# Nanobody mutations against a POU-specific domain

The target is the POU-specific domain of POU domain, class 5, transcription factor 1, from Macaca mulatta.

Target sequence: DIKALQKELEQFAKLLKQKRITLGYTQADVGLTLGVLFGKVFSQTTICRFEALQLSFKNMCKLRPLLQKWVEEAD

Starting nanobody, numbered sequentially and not by an antibody scheme: QLQLVESGGGLVQAGGSMRLSCAASGSISKYIMGWHRQAPGKQRELVAAIFRRFTYYDDSVKGRFTISRDNTKNTVYLQMNSLKVEDTAVYYCARYSYDPNGDPYWGQGTQVTVSS

Modelled complex:
């Protein structure tokens, strides 16, 4: 159900933002980290739009697993 | 203008160890830093990269090489253990751009030669 997926993405974006701020990472830092983890750097703007739920639904879903890995490995 | 100066290269016997250093003239803490190498007749290839606590290693060096950094000294290190003749190359330090399309800054390189 699309509404359930949208709510899950909203909850994940909040978790990402909270963890990022707690660890002292800027949005640009997260984008650079994905470069190290996955070989593709993402811009600060892309991370900003992810956190604000302003990417297309398709792109939100594509980025979610990459950012999930960041959340799991950032400490 | 950022300068990257590699040091620590030289001649070493196979099975030995060597530590490379890359001293930067400016802060590196906000950037991905990396080591590349270029063997004679081959293209330059990424060996390892680091940003904060996150690291990447090429499969050919995993378990043998360790990248690290000291932000207070603006220095990146590559510890190379269990060296093999195929590790012979010029090793280059790189500071990567924030911009996905931007070019890295490169050092001049340091020669590593592993003899059997």
């Amino acid at each position: 159900d699309i509404k359930a997926l949208q709510k899950e993405l909203e909850q994940f974006a909040k978790l990402l933002k909270q963890k990022r701020i707690t660890l002292g990472y800027t949005q640009a830092d997260v984008g650079l980290t994905l470069g190290v983890l996955f070989g593709k750097v993402f811009s600060q703007t892309t991370i900003c739009r992810f956190e604000a739920l302003q990417l297309s639904f398709k792109n939100m879903c594509k980025l979610r697993p990459l950012l999930q890995k960041w959340v799991e490995e950032a400490d | 203008q950022l300068q990257l100066v590699e040091s620590g290269g030289g001649l070493v016997q196979a099975g030995g160890s060597m530590r490379l250093s890359c001293a930067a003239s400016g802060s590196i803490s906000k950037y991905i830093m990396g080591w590349h190498r270029q063997a004679p007749g081959k293209q330059r290839e990424l060996v390892a990269a680091i940003f904060r606590r996150f690291t990447y290693y090429d499969d050919s060096v995993k378990g043998r090489f360790t990248i690290s950094r000291d932000n207070t000294k603006n220095t990146v290190y590559l510890q190379m253990n269990s060296l093999k003749v195929e590790d012979t190359a010029v090793y280059y330090c790189a500071r990567y751009s924030y911009d996905p399309n931007g070019d890295p800054y490169w050092g001049q390189g340091t020669q590593v030669t592993v003899s059997s």

All structures and outcomes here come from computation, and none has been measured in an experiment.

## Step 1

Binder Arg52, in CDR2, forms a salt bridge with target Asp29, hydrogen-bonds to the Gly24 backbone and rests against Tyr25. What does p.Arg52Trp do?

It scores below the starting design, which remains the baseline. No reliable binding geometry emerges, probably because tryptophan cannot replace the charge pairing.

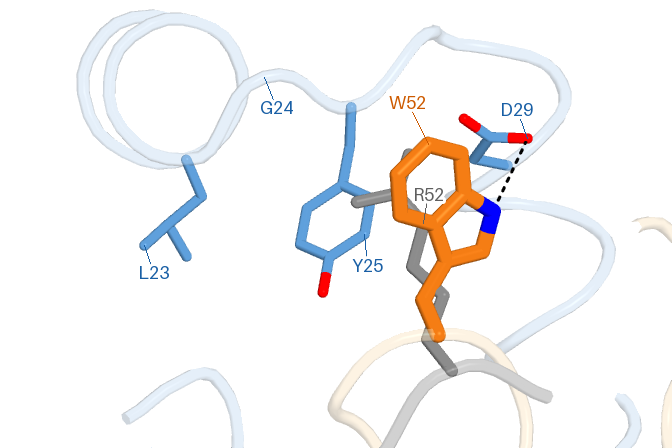
The p.Arg52Trp site, with the old side chain gray, the new one orange, and target Leu23, Gly24, Tyr25 and Asp29 blue. These views use one predicted model apiece and draw its polar contacts as dashes; the text counts only contacts that most of the models share.

## Step 2

Binder Phe51 lies against Asp29, Leu32 and Thr33 on a target helix. How does p.Phe51Leu fare?

The result is a predicted loss, with the binder's placement uncertain. Leucine is still hydrophobic but may cover the helix less well than a flat ring.

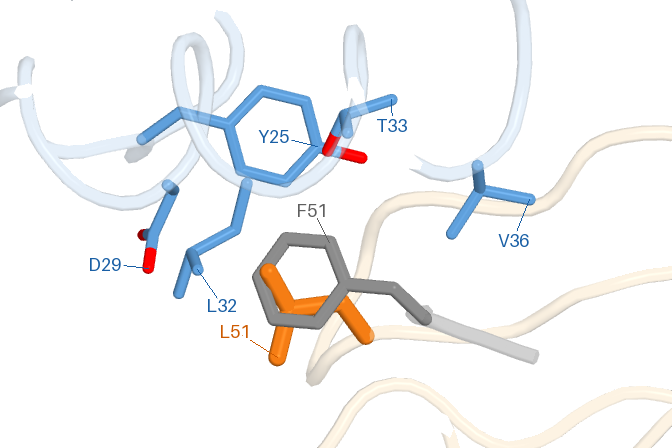
Mutation p.Phe51Leu beside target Asp29, Leu32 and Thr33.

## Step 3

Binder Asn101, in CDR3, has no consistent contact with the target. Does p.Asn101Phe matter?

Yes, it scores below the baseline and yields no well-defined complex. The contacts do not explain this, though a change in loop shape is possible.

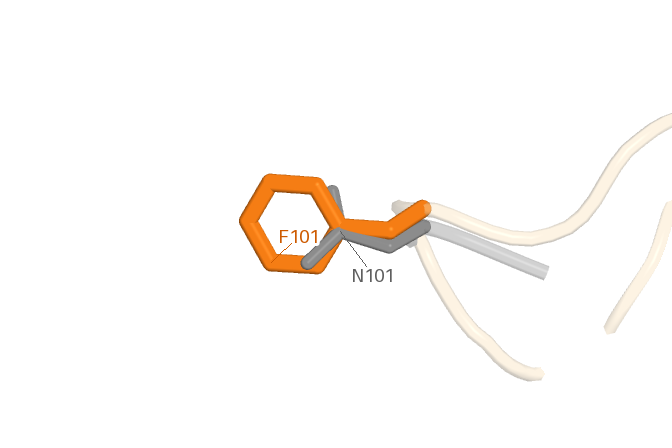
Mutation p.Asn101Phe, with no target residue near enough to draw.

## Step 4

Binder Phe54 sits among target Tyr25, Thr33, Leu37, Trp70, Glu73 and Ala74. What follows from p.Phe54Val?

A loss is predicted, and the docking becomes uncertain. Valine is probably too short to fill this largely hydrophobic pocket.

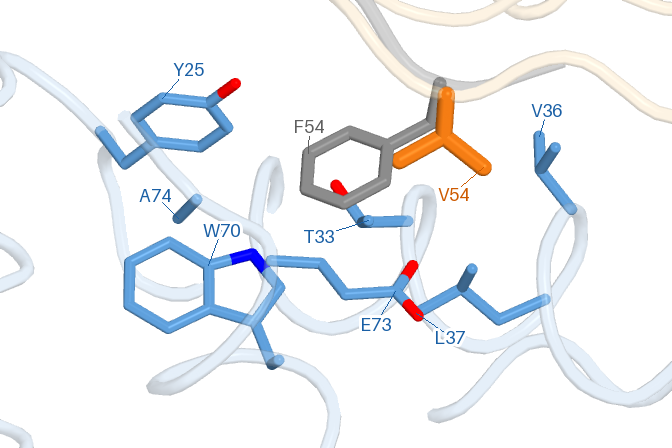
Mutation p.Phe54Val, laid onto the earlier pose, among target Tyr25, Leu37 and Trp70.

## Step 5

What happens when p.Phe51Trp enlarges the binder ring that touches target Asp29, Leu32 and Thr33?

The variant scores below the baseline and has no dependable placement. Together with the leucine result, this suggests that a single six-membered ring fits best.

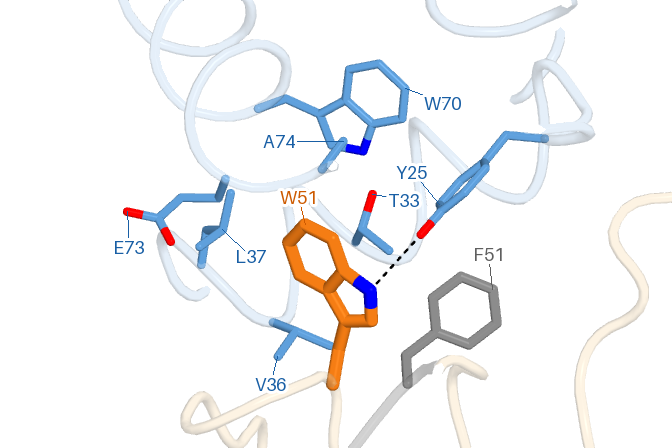
Mutation p.Phe51Trp with target Tyr25, Thr33, Val36 and Trp70.

## Step 6

Binder Tyr98, in CDR3, leans on target Leu32. What is the effect of p.Tyr98Asn?

It brings a large predicted gain and becomes the baseline. Asn98 still touches target Leu32, so the contacts leave the gain unexplained. A more hydrophilic side chain may suit this spot better than an aromatic ring.

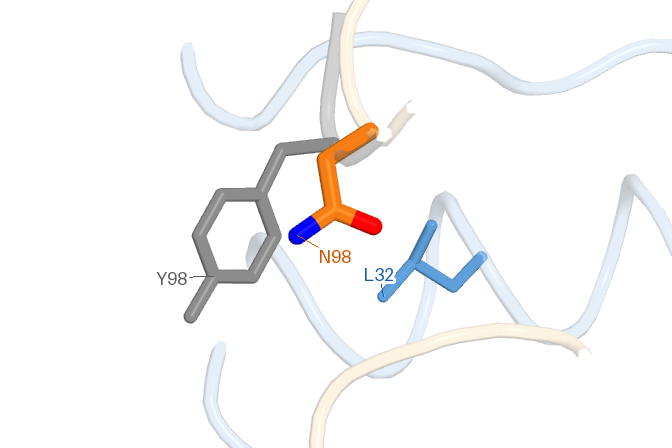
Mutation p.Tyr98Asn next to target Leu32.

## Step 7

Binder Arg52 pairs with target Asp29, while binder Phe54 occupies the pocket around target Leu37 and Trp70. How does p.Arg52Met/p.Phe54Ile compare?

It scores far below the baseline, without a credible arrangement of the two chains. Losing the charge, the ring or both could be responsible.

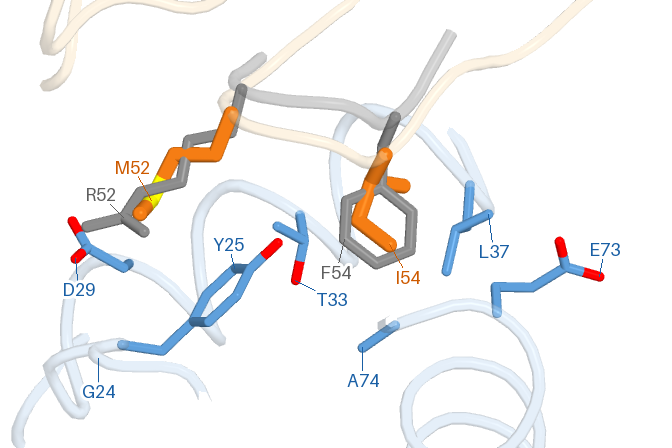
Mutations p.Arg52Met/p.Phe54Ile near target Gly24, Tyr25, Asp29 and Leu37.

## Step 8

Binder Phe51 contacts target Asp29, Leu32 and Thr33, whereas binder Arg53 only grazes target Leu23, Tyr25 and Ala74. What comes of p.Phe51Tyr/p.Arg53Glu?

The pair scores above the baseline, and both mutations are carried forward. Tyr51 keeps the ring's contacts and adds a hydrogen bond to target Asp29. Glu53 hydrogen-bonds to target Tyr25 through both backbone and side chain. The new bonds may help, but this step cannot divide the credit.

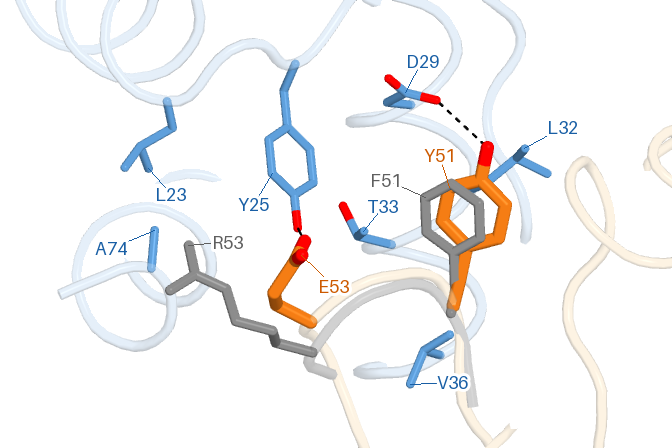
Mutations p.Phe51Tyr/p.Arg53Glu with target Tyr25, Asp29, Leu32 and Thr33.

## Step 9

Binder Arg52 engages target Gly24, Tyr25 and Asp29, and binder Thr55 just brushes target Val36 and Leu37. Where does p.Arg52Val/p.Thr55Trp land?

The predicted loss is large, and no clear binding mode remains. Removing the salt bridge is a plausible cause, although tryptophan's bulk may also interfere.

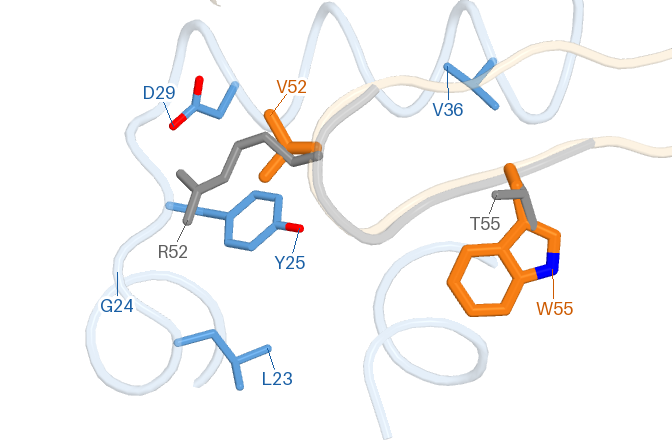
Mutations p.Arg52Val/p.Thr55Trp, laid onto the earlier pose, near target Gly24, Tyr25, Asp29 and Val36.

## Step 10

Binder Glu53 hydrogen-bonds to target Tyr25, which also lines the pocket around binder Phe54. What does p.Glu53Val/p.Phe54Val do?

It scores far below the baseline, leaving the complex poorly defined. Val54 alone is unfavorable in step 4, so the share due to Val53 is unknown.

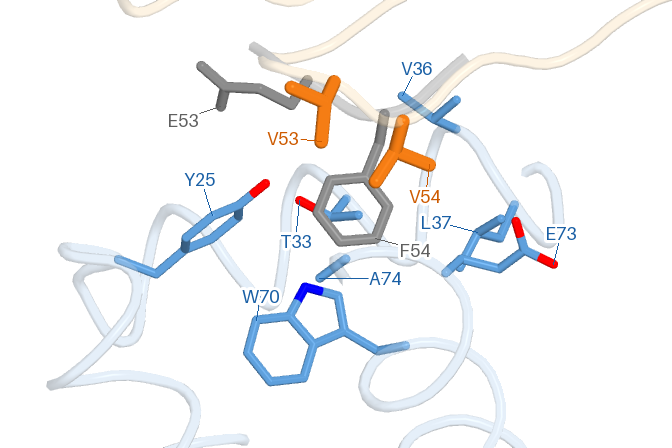
Mutations p.Glu53Val/p.Phe54Val facing target Tyr25, Leu37 and Trp70.

## Step 11

Binder Tyr51 hydrogen-bonds to target Asp29 and touches Leu32 and Thr33. What if p.Tyr51Phe removes its hydroxyl?

The two designs score about level, and the baseline keeps Tyr51. Phe51 touches target Asp29 and Leu32, while binder Lys30 gains a salt bridge to that aspartate. Binder Glu53 loses its backbone bond to target Tyr25, and binder Tyr56 loses contact with target Val36. The hydroxyl appears dispensable, which points to Glu53 as the likelier source of the gain in step 8.

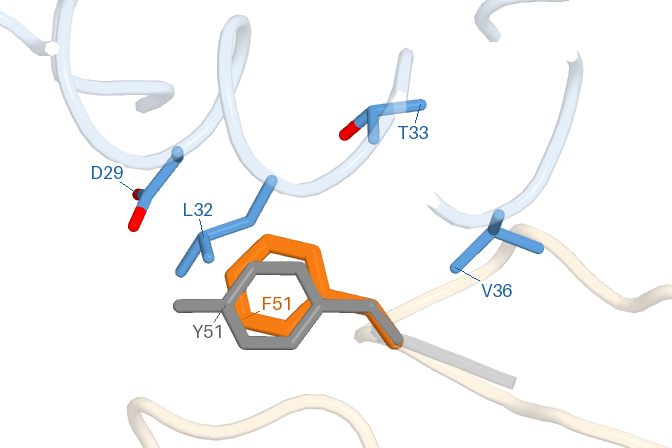
Mutation p.Tyr51Phe beside target Asp29, Leu32, Thr33 and Val36.

## Step 12

Binder Asn98 rests against target Leu32. How does p.Asn98Met fare?

A large loss is predicted, and the binder cannot be placed reliably. Methionine looks like a natural partner for leucine, yet it shares tyrosine's poor showing here, suggesting a preference for strongly polar side chains.

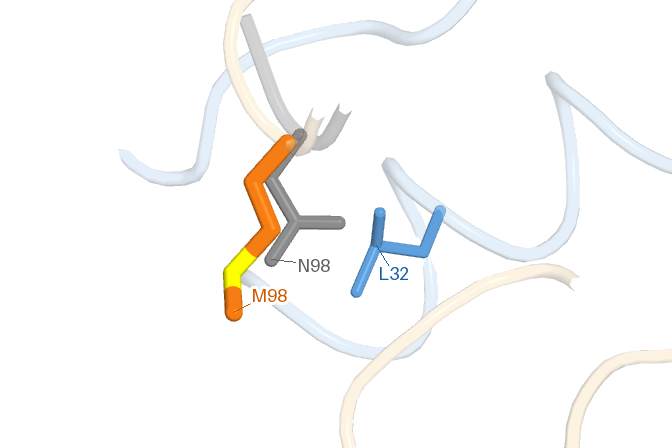
Mutation p.Asn98Met next to target Leu32.

## Step 13

Binder Glu53 bonds to target Tyr25, and binder Phe54 reaches target Leu37 and Trp70. What results from p.Glu53Phe/p.Phe54Tyr?

This variant scores far below the baseline, with no settled geometry. It may suffer from a lost side-chain hydrogen bond at 53, a hydroxyl pushed into the pocket at 54, or both.

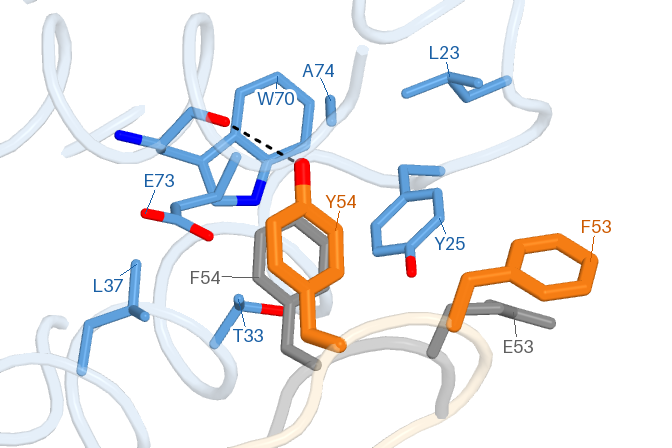
Mutations p.Glu53Phe/p.Phe54Tyr among target Leu23, Tyr25, Leu37 and Trp70.

## Step 14

Binder Phe54 still sits between target Tyr25, Leu37, Trp70 and their neighbors. What does p.Phe54Val do on the present baseline?

It causes a large predicted loss, again with uncertain docking. The mutations adopted since step 4 apparently cannot make up for an underfilled pocket.

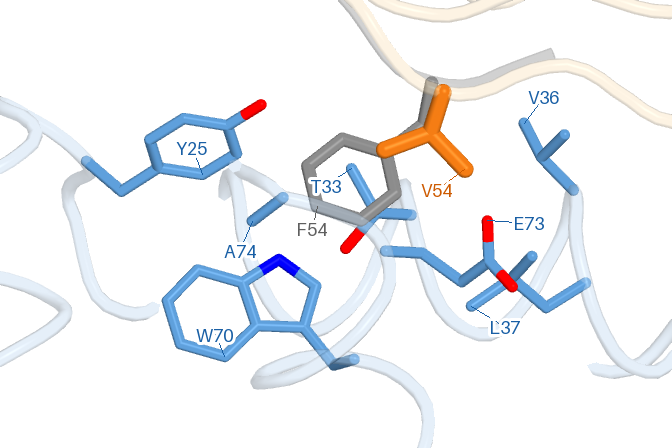
Mutation p.Phe54Val with target Tyr25, Thr33, Leu37 and Trp70.

## Step 15

Binder Ile32, in CDR1, covers target Leu32, Gly35 and Val36. What is the effect of p.Ile32Val?

The variant scores below the baseline. Val32 reaches target Leu32 and Val36 but not Gly35, and binder Tyr51 loses contact with target Thr33. Isoleucine's extra carbon probably fills the space that glycine leaves on the helix surface.

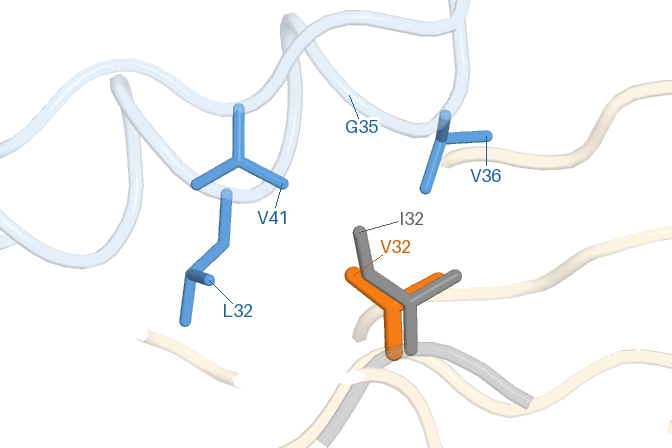
Mutation p.Ile32Val against target Leu32, Gly35, Val36 and Val41.

## Step 16

Binder Tyr56, in CDR2, touches target Val36. How does p.Tyr56Arg compare?

It gives a predicted gain and joins the baseline. Arg56 still touches target Val36, while binder Glu53 loses its backbone bond to target Tyr25, so the contacts do not account for the gain. Arginine's hydrocarbon stem may preserve the packing while its charged tip stays in water.

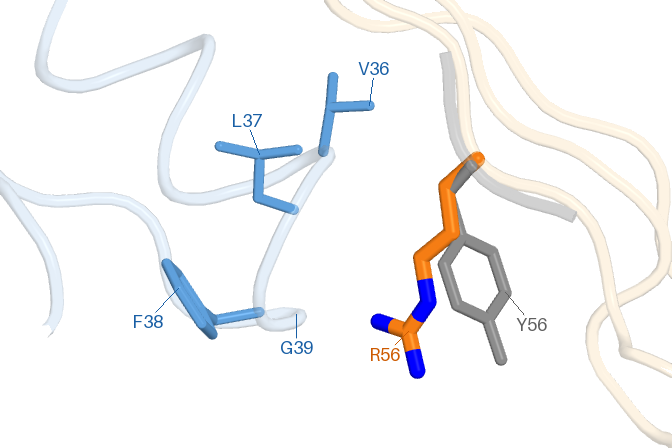
Mutation p.Tyr56Arg near target Val36, Leu37, Phe38 and Gly39.

## Step 17

Binder Tyr51 spans target Asp29, Leu32 and Thr33, and binder Asn98 meets the same leucine. What follows from p.Tyr51Ala/p.Asn98Tyr?

The pair scores far below the baseline. Both new residues touch only target Leu32, and binder Arg52 picks up target Thr33. Each mutation may contribute, since one removes the ring at 51 and the other reverses step 6.

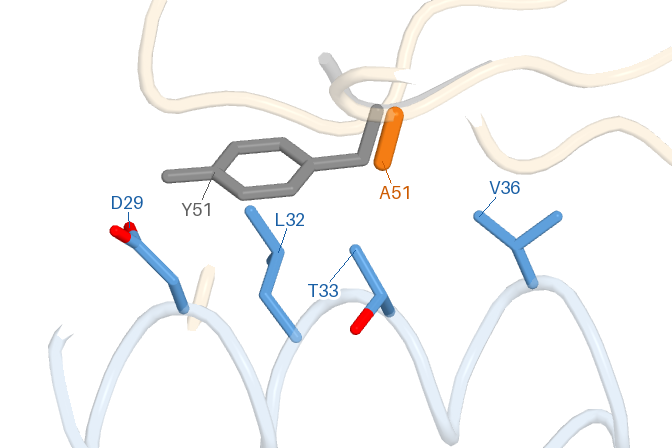
Mutation p.Tyr51Ala beside target Asp29, Leu32, Thr33 and Val36.

## Step 18

Binder Ser29, in CDR1, makes no lasting target contact, and binder Asn98 touches target Leu32. What does p.Ser29Asp/p.Asn98Arg change?

The outcome is essentially unchanged, so neither mutation is kept. The new aspartate also lacks a steady partner, and Arg98 maintains contact with target Leu32. Unless the mutations offset each other, polarity seems to matter more than length at 98.

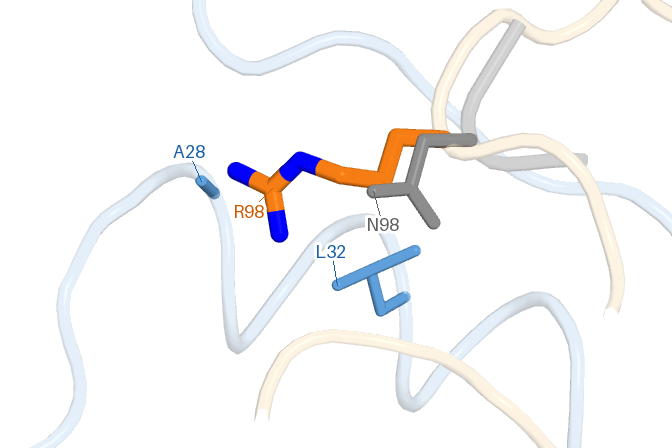
Mutation p.Asn98Arg with target Ala28 and Leu32.

## Step 19

Binder Ile32 lies on target Leu32, Gly35 and Val36, while binder Pro100 meets Val41 in a target loop. How does p.Ile32Phe/p.Pro100Ile fare?

The prediction is a large loss, with no trustworthy model of the complex. Phenylalanine may crowd the helix, or replacing proline may loosen CDR3, but the effects cannot be separated.

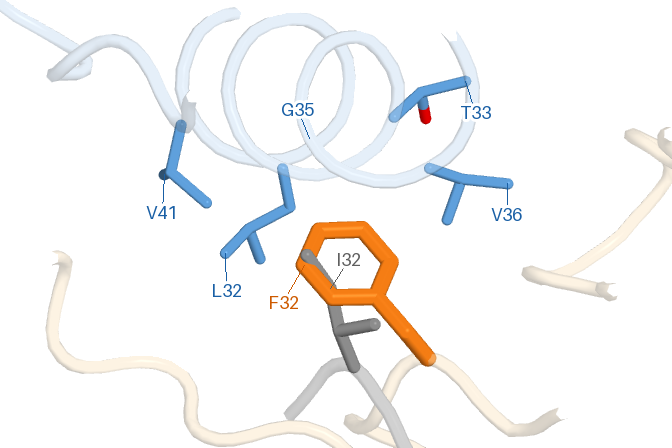
Mutation p.Ile32Phe near target Leu32, Gly35, Val36 and Val41.

## What the predictions favor

The best design is the baseline from step 16, p.Phe51Tyr/p.Arg53Glu/p.Tyr56Arg/p.Tyr98Asn. It scores far above the start and has a confidently modelled interface.

Its sequence: QLQLVESGGGLVQAGGSMRLSCAASGSISKYIMGWHRQAPGKQRELVAAIYREFTRYDDSVKGRFTISRDNTKNTVYLQMNSLKVEDTAVYYCARYSNDPNGDPYWGQGTQVTVSS

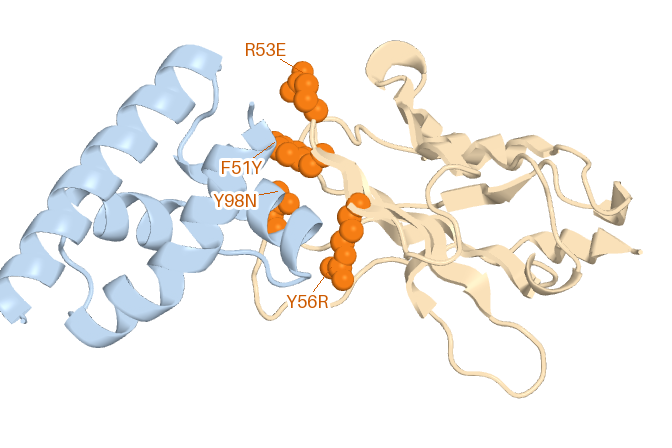
The final complex, with the target pale blue, the binder pale orange and side chains that differ from the start as orange spheres.

The predictions favor an interface carried by the binder's CDR2. Phe54 fills the pocket around target Leu37 and Trp70, Arg52 pairs with target Asp29, and tyrosine or phenylalanine at 51 lies along the helix. Glutamate is favored at 53, where it hydrogen-bonds to target Tyr25, and arginine at 56, beside target Val36.

Outside that loop, they favor binder Ile32 over target Gly35 and a strongly polar residue at 98, either asparagine or possibly arginine. Binder Pro100 supplies a contact with target Val41, though it is never changed alone.

The predictions argue against shrinking the binder's side chains at 32 or 54, trading Arg52 for a hydrophobic residue, and placing leucine or tryptophan at 51, methionine or tyrosine at 98, or phenylalanine at 101.